Mutations in a minibinder directed at TsaE

The binder covers a strand of its target, together with the long loop that precedes it. That target is TsaE from Leptotrichiaceae, a tRNA threonylcarbamoyladenosine biosynthesis protein. All structures and effects described here are predictions, and none rests on a binding measurement.

Target sequence: MTGIKHTKLNFNEINNIIDHIASKISENKEKSICIALIGDLGTGKTAFAKRLLKDLGVCVPVKSPTFTFLIEYTTPSIDIAHFDVYRISNEDSLYEIGYFDYIDAPGLVLIEWADLIPHSLPDNCLFFKIEHDSLDTRYISIYTMKDGEKNYVDIYNYNFN

Starting binder, 90 residues: MPETKVRVHFPDPDHGPIVAEVQPFPDDSYADVYLYEIRGGERRKLQRFRLRYNPGKSPEDLAEFVYKQYLERVNSDDPDEEEEIELEFE

Modelled complex:
Amino acid sequence: MTGIKHTKLNFNEINNIIDHIASKISENKEKSICIALIGDLGTGKTAFAKRLLKDLGVCVPVKSPTFTFLIEYTTPSIDIAHFDVYRISNEDSLYEIGYFDYIDAPGLVLIEWADLIPHSLPDNCLFFKIEHDSLDTRYISIYTMKDGEKNYVDIYNYNFN
Amino acid sequence: MPETKVRVHFPDPDHGPIVAEVQPFPDDSYADVYLYEIRGGERRKLQRFRLRYNPGKSPEDLAEFVYKQYLERVNSDDPDEEEEIELEFE
């Protein structure tokens, strides 16, 4: 199996993956990149976001925008739109927060709770699913979606469009 | 020398979204916050704030505090029309 599907990883391994993703985003900052985070409360989505954004040059504390839906960060290197759609009432509300203006723009769109908006995600979205296992480990799946089917990726050999 | 500028969006069903543009200066424990609304794709200035705050507050914490202060002032009987309002956040 060449992809990462429901794979037990410790936090050092997860952090190495995050750092690799950040490096690939930095090499492709003119592209439109979407990362979709999926996981229950307490699994580590916010920790993922904090590390990724720090690696990309965000020098301020990072929180999930659960009440505001969207926080934008402008750094010298890259523009980042961080969405949390947990509290969204339906996918039509995405238009009201300007979501569709961001998903085709250069830079990073990071979406927490992305499985709540399955019909509104861009085709090039990279999914990162985090499931609880223990104090020091998680089950991780990394995949893209095509025609409703998951394509699990070997993240160290993955290239953003 | 600010390195990261942050925009926090507050949905508003009666208007376009209200946006808090936060420029933190963590070494000096203050931030500049500029509130505006978006109507028809255009920015409309609402209010500018200077905010002192305790370390560890996120830009969203700062923006939410300022947004609530703005709403309270706008809904008062004697709204403040100062160019810049100075605030302290715990």

The binder's first strand pairs through backbone hydrogen bonds with target Leu70, Glu72 and Thr74. Its first helix lies against the target loop, near Val60, Pro61, Lys63 and Thr68. Each mutant is made from, and compared with, the best design so far, called the reference.

1. Lys5→Ile, in the binder's first strand, ranks far higher than the starting design. Both residues make the same backbone hydrogen bond with target Thr74, so the contacts do not explain the gain. Isoleucine is β-branched and favors extended conformations, and it may steady the strand that pairs with the target. This mutant becomes the reference.

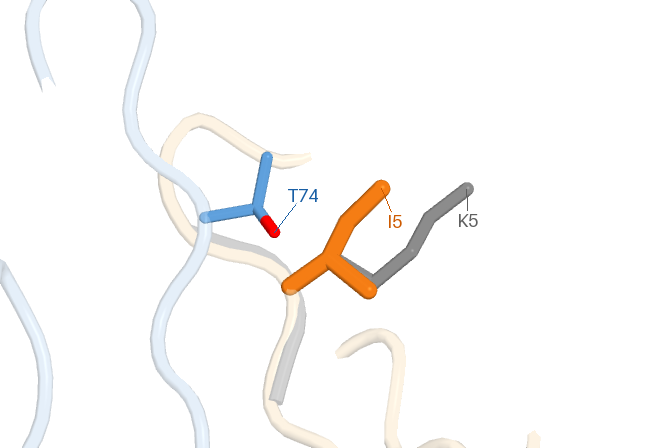
Lys5→Ile beside target Thr74, with the old side chain in gray, the new one in orange and target residues in blue. The close-ups each come from a single predicted structure, whose polar contacts are dashed; the text follows the consensus of the predictions, so the two can differ.

2. With Phe10→His, predicted binding is much weaker. The phenyl ring at the end of the binder's first strand rests on target Thr68, whereas the smaller, more polar imidazole hardly reaches it. The position appears to need nonpolar bulk, and Phe10 stays.

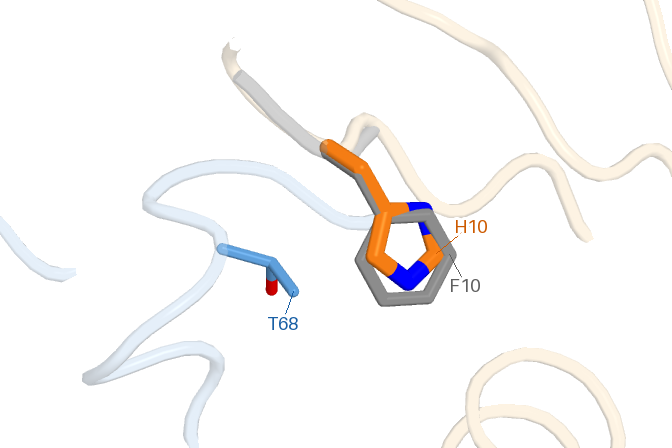
Phe10→His near target Thr68.

3. Pro59→Leu, at the start of the binder's first helix, is inferior by the score. Proline touches target Val60 and Pro61, but leucine touches only Val60. Binder Pro24 and Ser58 also lose their contacts with those respective residues, although binder Glu60 gains packing against target Lys63 and Thr68. The rigid proline ring probably helps seat the helix against the loop, and it is retained.

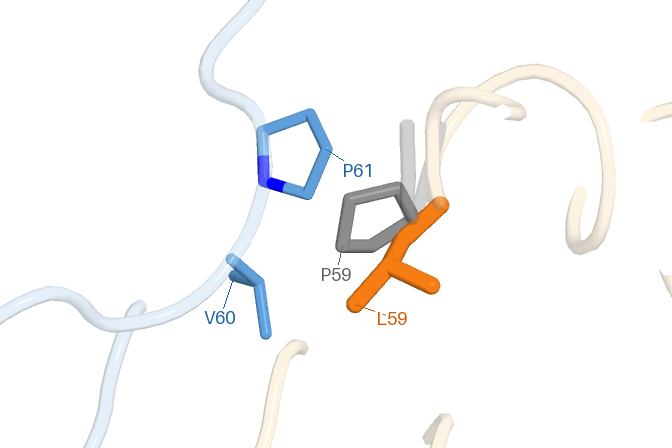
Pro59→Leu with target Val60 and Pro61.

4. The mutant Val6→Asn + Pro11→Gln is expected to be a far weaker binder. In the reference, binder Val6 lies against target Tyr73 and binder Pro11 against target Phe69; the mutant cannot be placed on the target with confidence. Polar amides are plausibly poor partners for these aromatic rings, but the effects of the two mutations cannot be separated. Neither is kept.

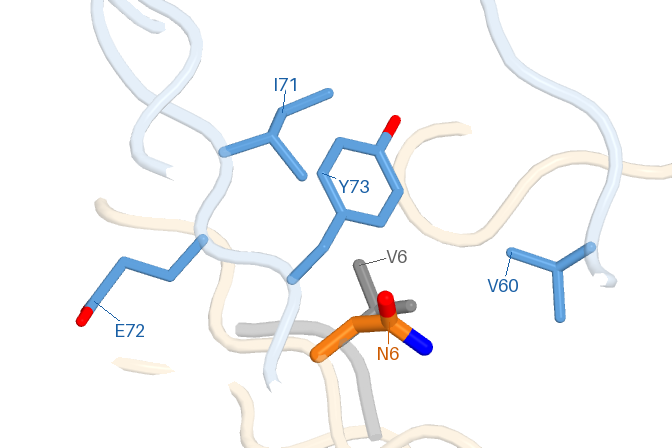
Val6→Asn amid target Val60, Ile71, Glu72 and Tyr73.

5. Ile5→Gln + Val8→Ile ranks far lower. Binder residue 5 still bonds to the backbone of target Thr74, and residue 8 still packs against target Thr68 and Ile71, so the contacts offer no explanation. Glutamine may support the strand less well, or the extra carbon at position 8 may crowd the interface. The reference is unchanged.

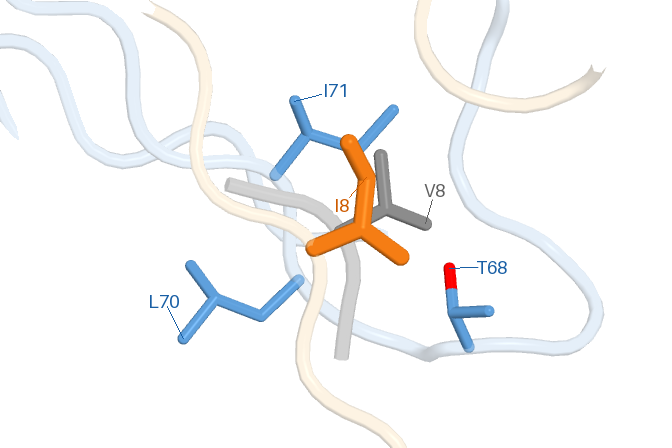
Val8→Ile beside target Thr68, Leu70 and Ile71.

6. Predicted binding is stronger with Ser58→Ala, in the loop leading into the binder's first helix. In the reference, serine touches only target Pro61, while alanine touches both Pro61 and Lys63. A methyl group likely suits the proline ring and the hydrocarbon stem of lysine better than a hydroxyl does. The new reference carries Ile5 and Ala58.

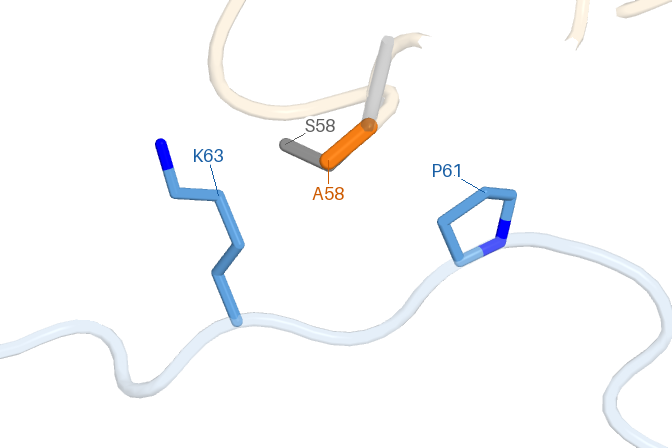
Ser58→Ala with target Pro61 and Lys63.

7. Arg7→Glu is markedly inferior by the score. Arginine, in the binder's pairing strand, lies along target Glu72 and hydrogen-bonds to target Thr74. Glutamate preserves the backbone bond to Glu72 but loses both other interactions and brings two negative charges together. That repulsion and the lost contacts probably outweigh new packing of binder Phe10 and Glu64 on target Phe67. Arg7 remains.

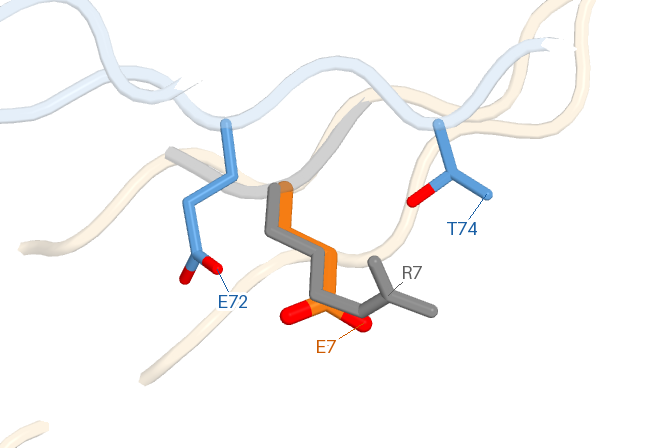
Arg7→Glu near target Glu72 and Thr74.

8. Ile5→Lys + Val8→Ile also ranks far below the reference. The mutated residues hold their contacts, and binder Arg7 gains a salt bridge with target Glu72. Farther along, however, binder His9 loses its backbone bond to target Leu70, and both His9 and Pro11 leave target Phe69. Restoring lysine undoes the large gain of mutant 1 and could itself account for the decline, so the effect of Ile8 is unresolved. Both mutations are discarded.

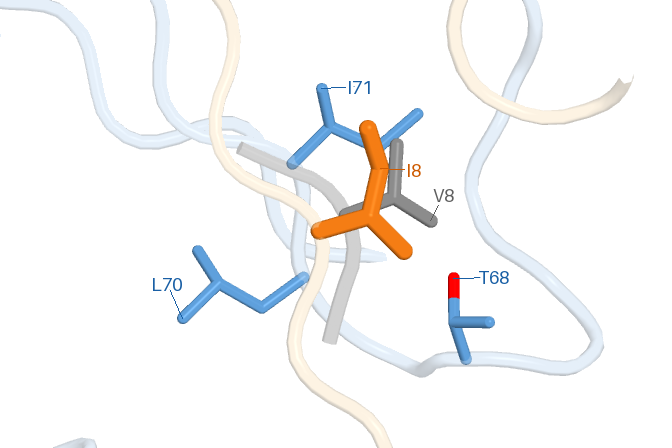
Val8→Ile with target Thr68, Leu70 and Ile71.

9. For Ile5→Asn + Val8→Trp, predicted binding is far weaker. No reliable arrangement of the complex emerges to compare with the reference, where binder residue 5 pairs with target Thr74 and Val8 meets target Thr68 and Ile71. Asparagine is a poor strand former, and tryptophan may be too large for the valine's place. Either could be responsible, and neither is adopted.

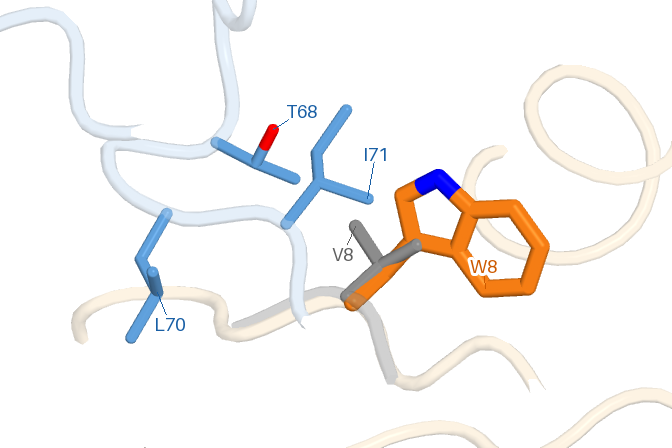
Val8→Trp near target Thr68, Leu70 and Ile71.

10. Ile5→Thr + Ala58→Val ranks lower. Binder Thr5 maintains the backbone bond to target Thr74, and binder Arg7 gains a salt bridge with target Glu72, but Val58 touches target Lys63 without reaching Pro61. Threonine is branched like isoleucine but more polar, and valine may fit the loop less well than alanine. The loss cannot be assigned to one mutation, and the reference stands.

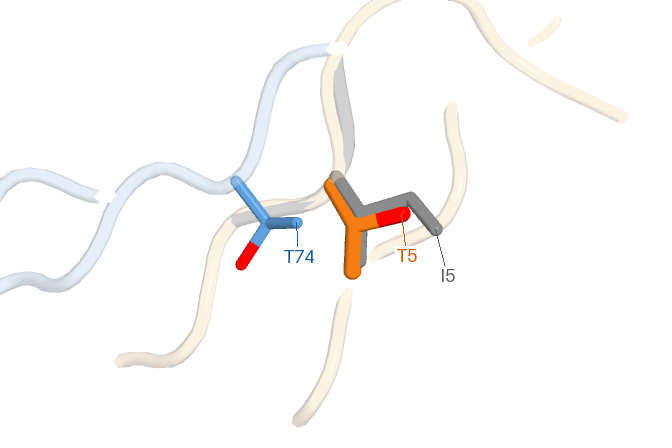
Ile5→Thr beside target Thr74.

11. Thr4→Leu, just before the binder's first strand, is expected to give a weaker binder. Leucine still packs on target Val60 and Tyr73 but lacks threonine's hydrogen bond to the backbone of target Cys59. Binder Glu3 loses contact with Cys59, and binder His9 loses its packing on target Phe69 and its backbone bond to Leu70. The hydroxyl seems to anchor this end of the strand, and Thr4 is kept.

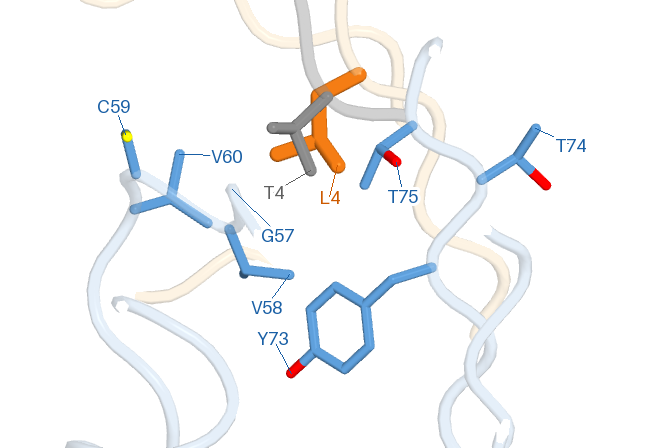
Thr4→Leu among target Cys59, Val60, Tyr73 and their neighbors.

12. Shortening a side chain in the binder's first helix, Glu60→Asp, gives a design that ranks far lower. Glutamate hydrogen-bonds to target Thr68 and packs on Ile71. Aspartate keeps the Ile71 contact but trades the bond for packing and a salt bridge with target Lys63. Binder Glu3, Pro24 and Ala58 also lose contact with target Cys59, Val60 and Pro61, respectively. Since the charge is the same, reach probably matters here. Glu60 stays.

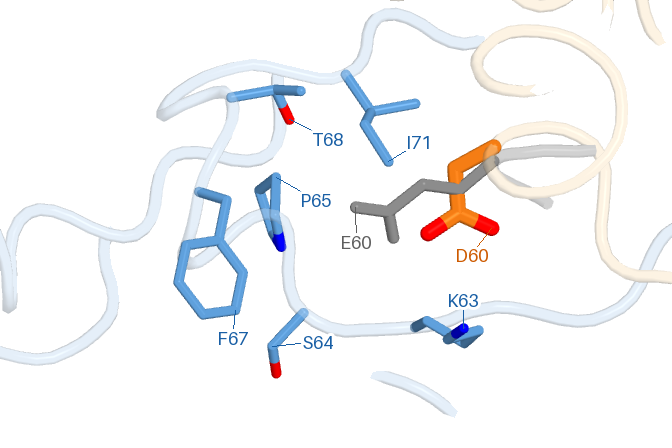
Glu60→Asp with target Lys63, Thr68, Ile71 and nearby loop residues.

13. Predicted binding becomes much weaker with Pro24→Arg, in the binder's second strand. Proline sits against target Val60, whereas arginine only grazes it. Binder Thr4 also loses Val60, and binder Glu3 loses target Cys59. A long, charged side chain apparently disturbs this compact nonpolar cluster, and the mutation is dropped.

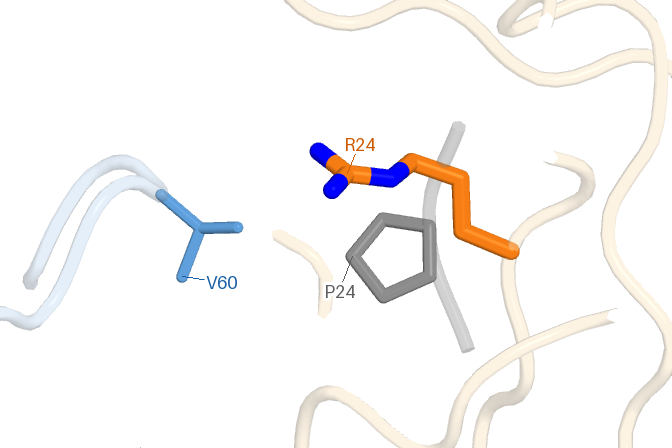
Pro24→Arg near target Val60.

14. Phe10→Met + Asp77→Gly is superior by the score. Binder Met10 packs on target Thr68 as phenylalanine does, while binder loop residue 77 has no persistent target contact in either form. Flexible, nonpolar methionine may fit Thr68 better, or glycine may relax its loop, but the contacts do not show which mutation helps. Both join Ile5 and Ala58 in the reference.

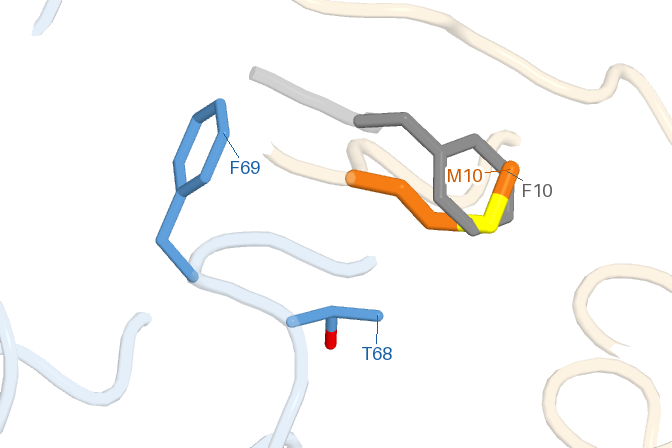
Phe10→Met beside target Thr68 and Phe69.

15. Pro11→Asn, just beyond the binder's first strand, ranks lower. Asparagine still touches target Phe69, but binder Val8 no longer packs on target Ile71. Proline may both offer the aromatic ring a better surface and hold the adjoining strand in position, a reading consistent with mutant 4. Pro11 is retained.

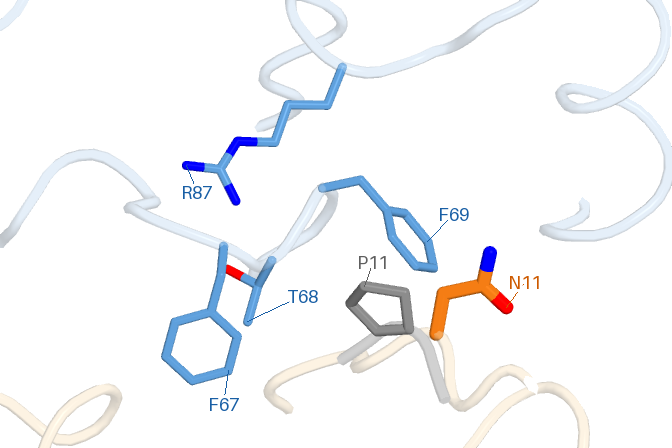
Pro11→Asn with target Phe67, Thr68, Phe69 and Arg87.

16. Thr4→Leu, now made in the reference containing Met10 and Gly77, is again inferior by the score. Packing on target Val60 and Tyr73 persists, while the hydrogen bond to target Cys59 and binder Glu3's contact with that residue both disappear. Binder His9 loses nothing this time, which points to the missing anchor at Cys59 as the likelier common cause. Threonine stays.

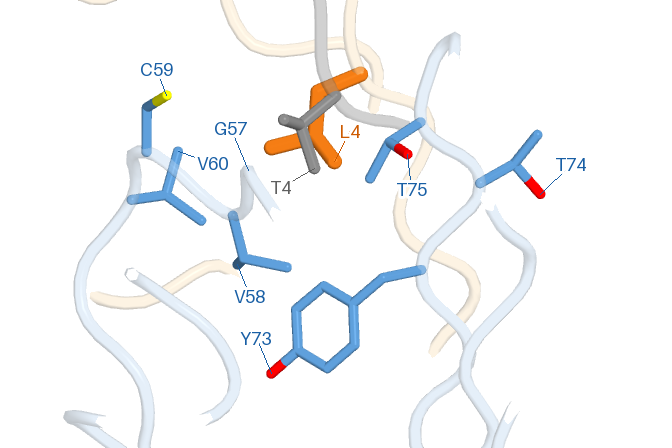
Thr4→Leu near target Cys59, Val60, Tyr73 and adjacent residues.

17. Glu84→Leu ranks about level with the reference. Neither side chain makes lasting contact with the target from this binder loop, so exchanging charge for hydrophobicity has little apparent bearing on the interface. The mutation is not carried forward.

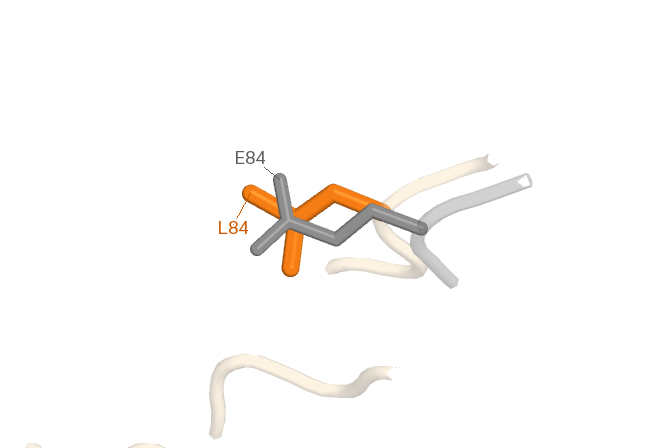
Glu84→Leu, with no target residue close enough to be drawn.

The best design overall is mutant 14, which carries Lys5→Ile + Phe10→Met + Ser58→Ala + Asp77→Gly. It ranks far higher than the starting design, and its interface is predicted with confidence.

Final binder: MPETIVRVHMPDPDHGPIVAEVQPFPDDSYADVYLYEIRGGERRKLQRFRLRYNPGKAPEDLAEFVYKQYLERVNSGDPDEEEEIELEFE

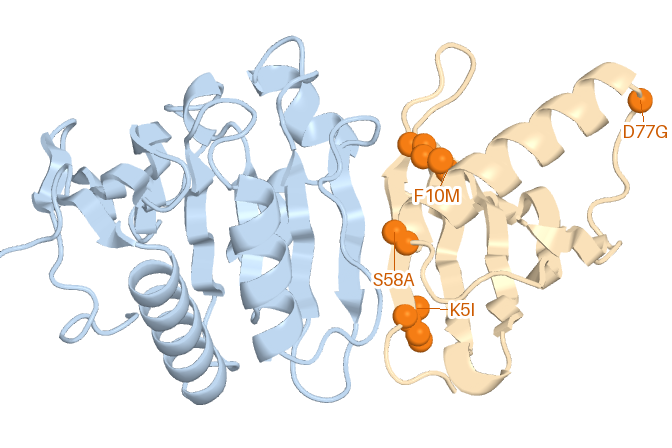
The final complex, with the target in pale blue, the binder in pale orange and the side chains that differ from the start as orange spheres.

Against this surface of TsaE, the predictions favor a binder strand paired with target Leu70, Glu72 and Thr74. Binder Thr4 supplies a hydroxyl for the target's Cys59 backbone, position 5 does best with isoleucine, and Arg7 complements target Glu72. Nonpolar side chains complete the strand's interface: binder Val6 on target Tyr73, Val8 on Thr68 and Ile71, methionine or phenylalanine at position 10 on Thr68, and Pro11 on Phe69. The two valines are never varied alone, so their requirements are less certain.

Along the target loop, the predictions favor compact binder residues, with Pro24 and Pro59 against target Val60 and Ala58 against Pro61 and Lys63. They also favor the full length of binder Glu60, which reaches target Thr68 and Ile71, while the untested binder Asp61 forms a salt bridge with target Lys63. They disfavor a negative charge at binder position 7, lysine at 5, polar replacements at 10 and 11, leucine at 4 or 59, arginine at 24 and a shortened acid at 60.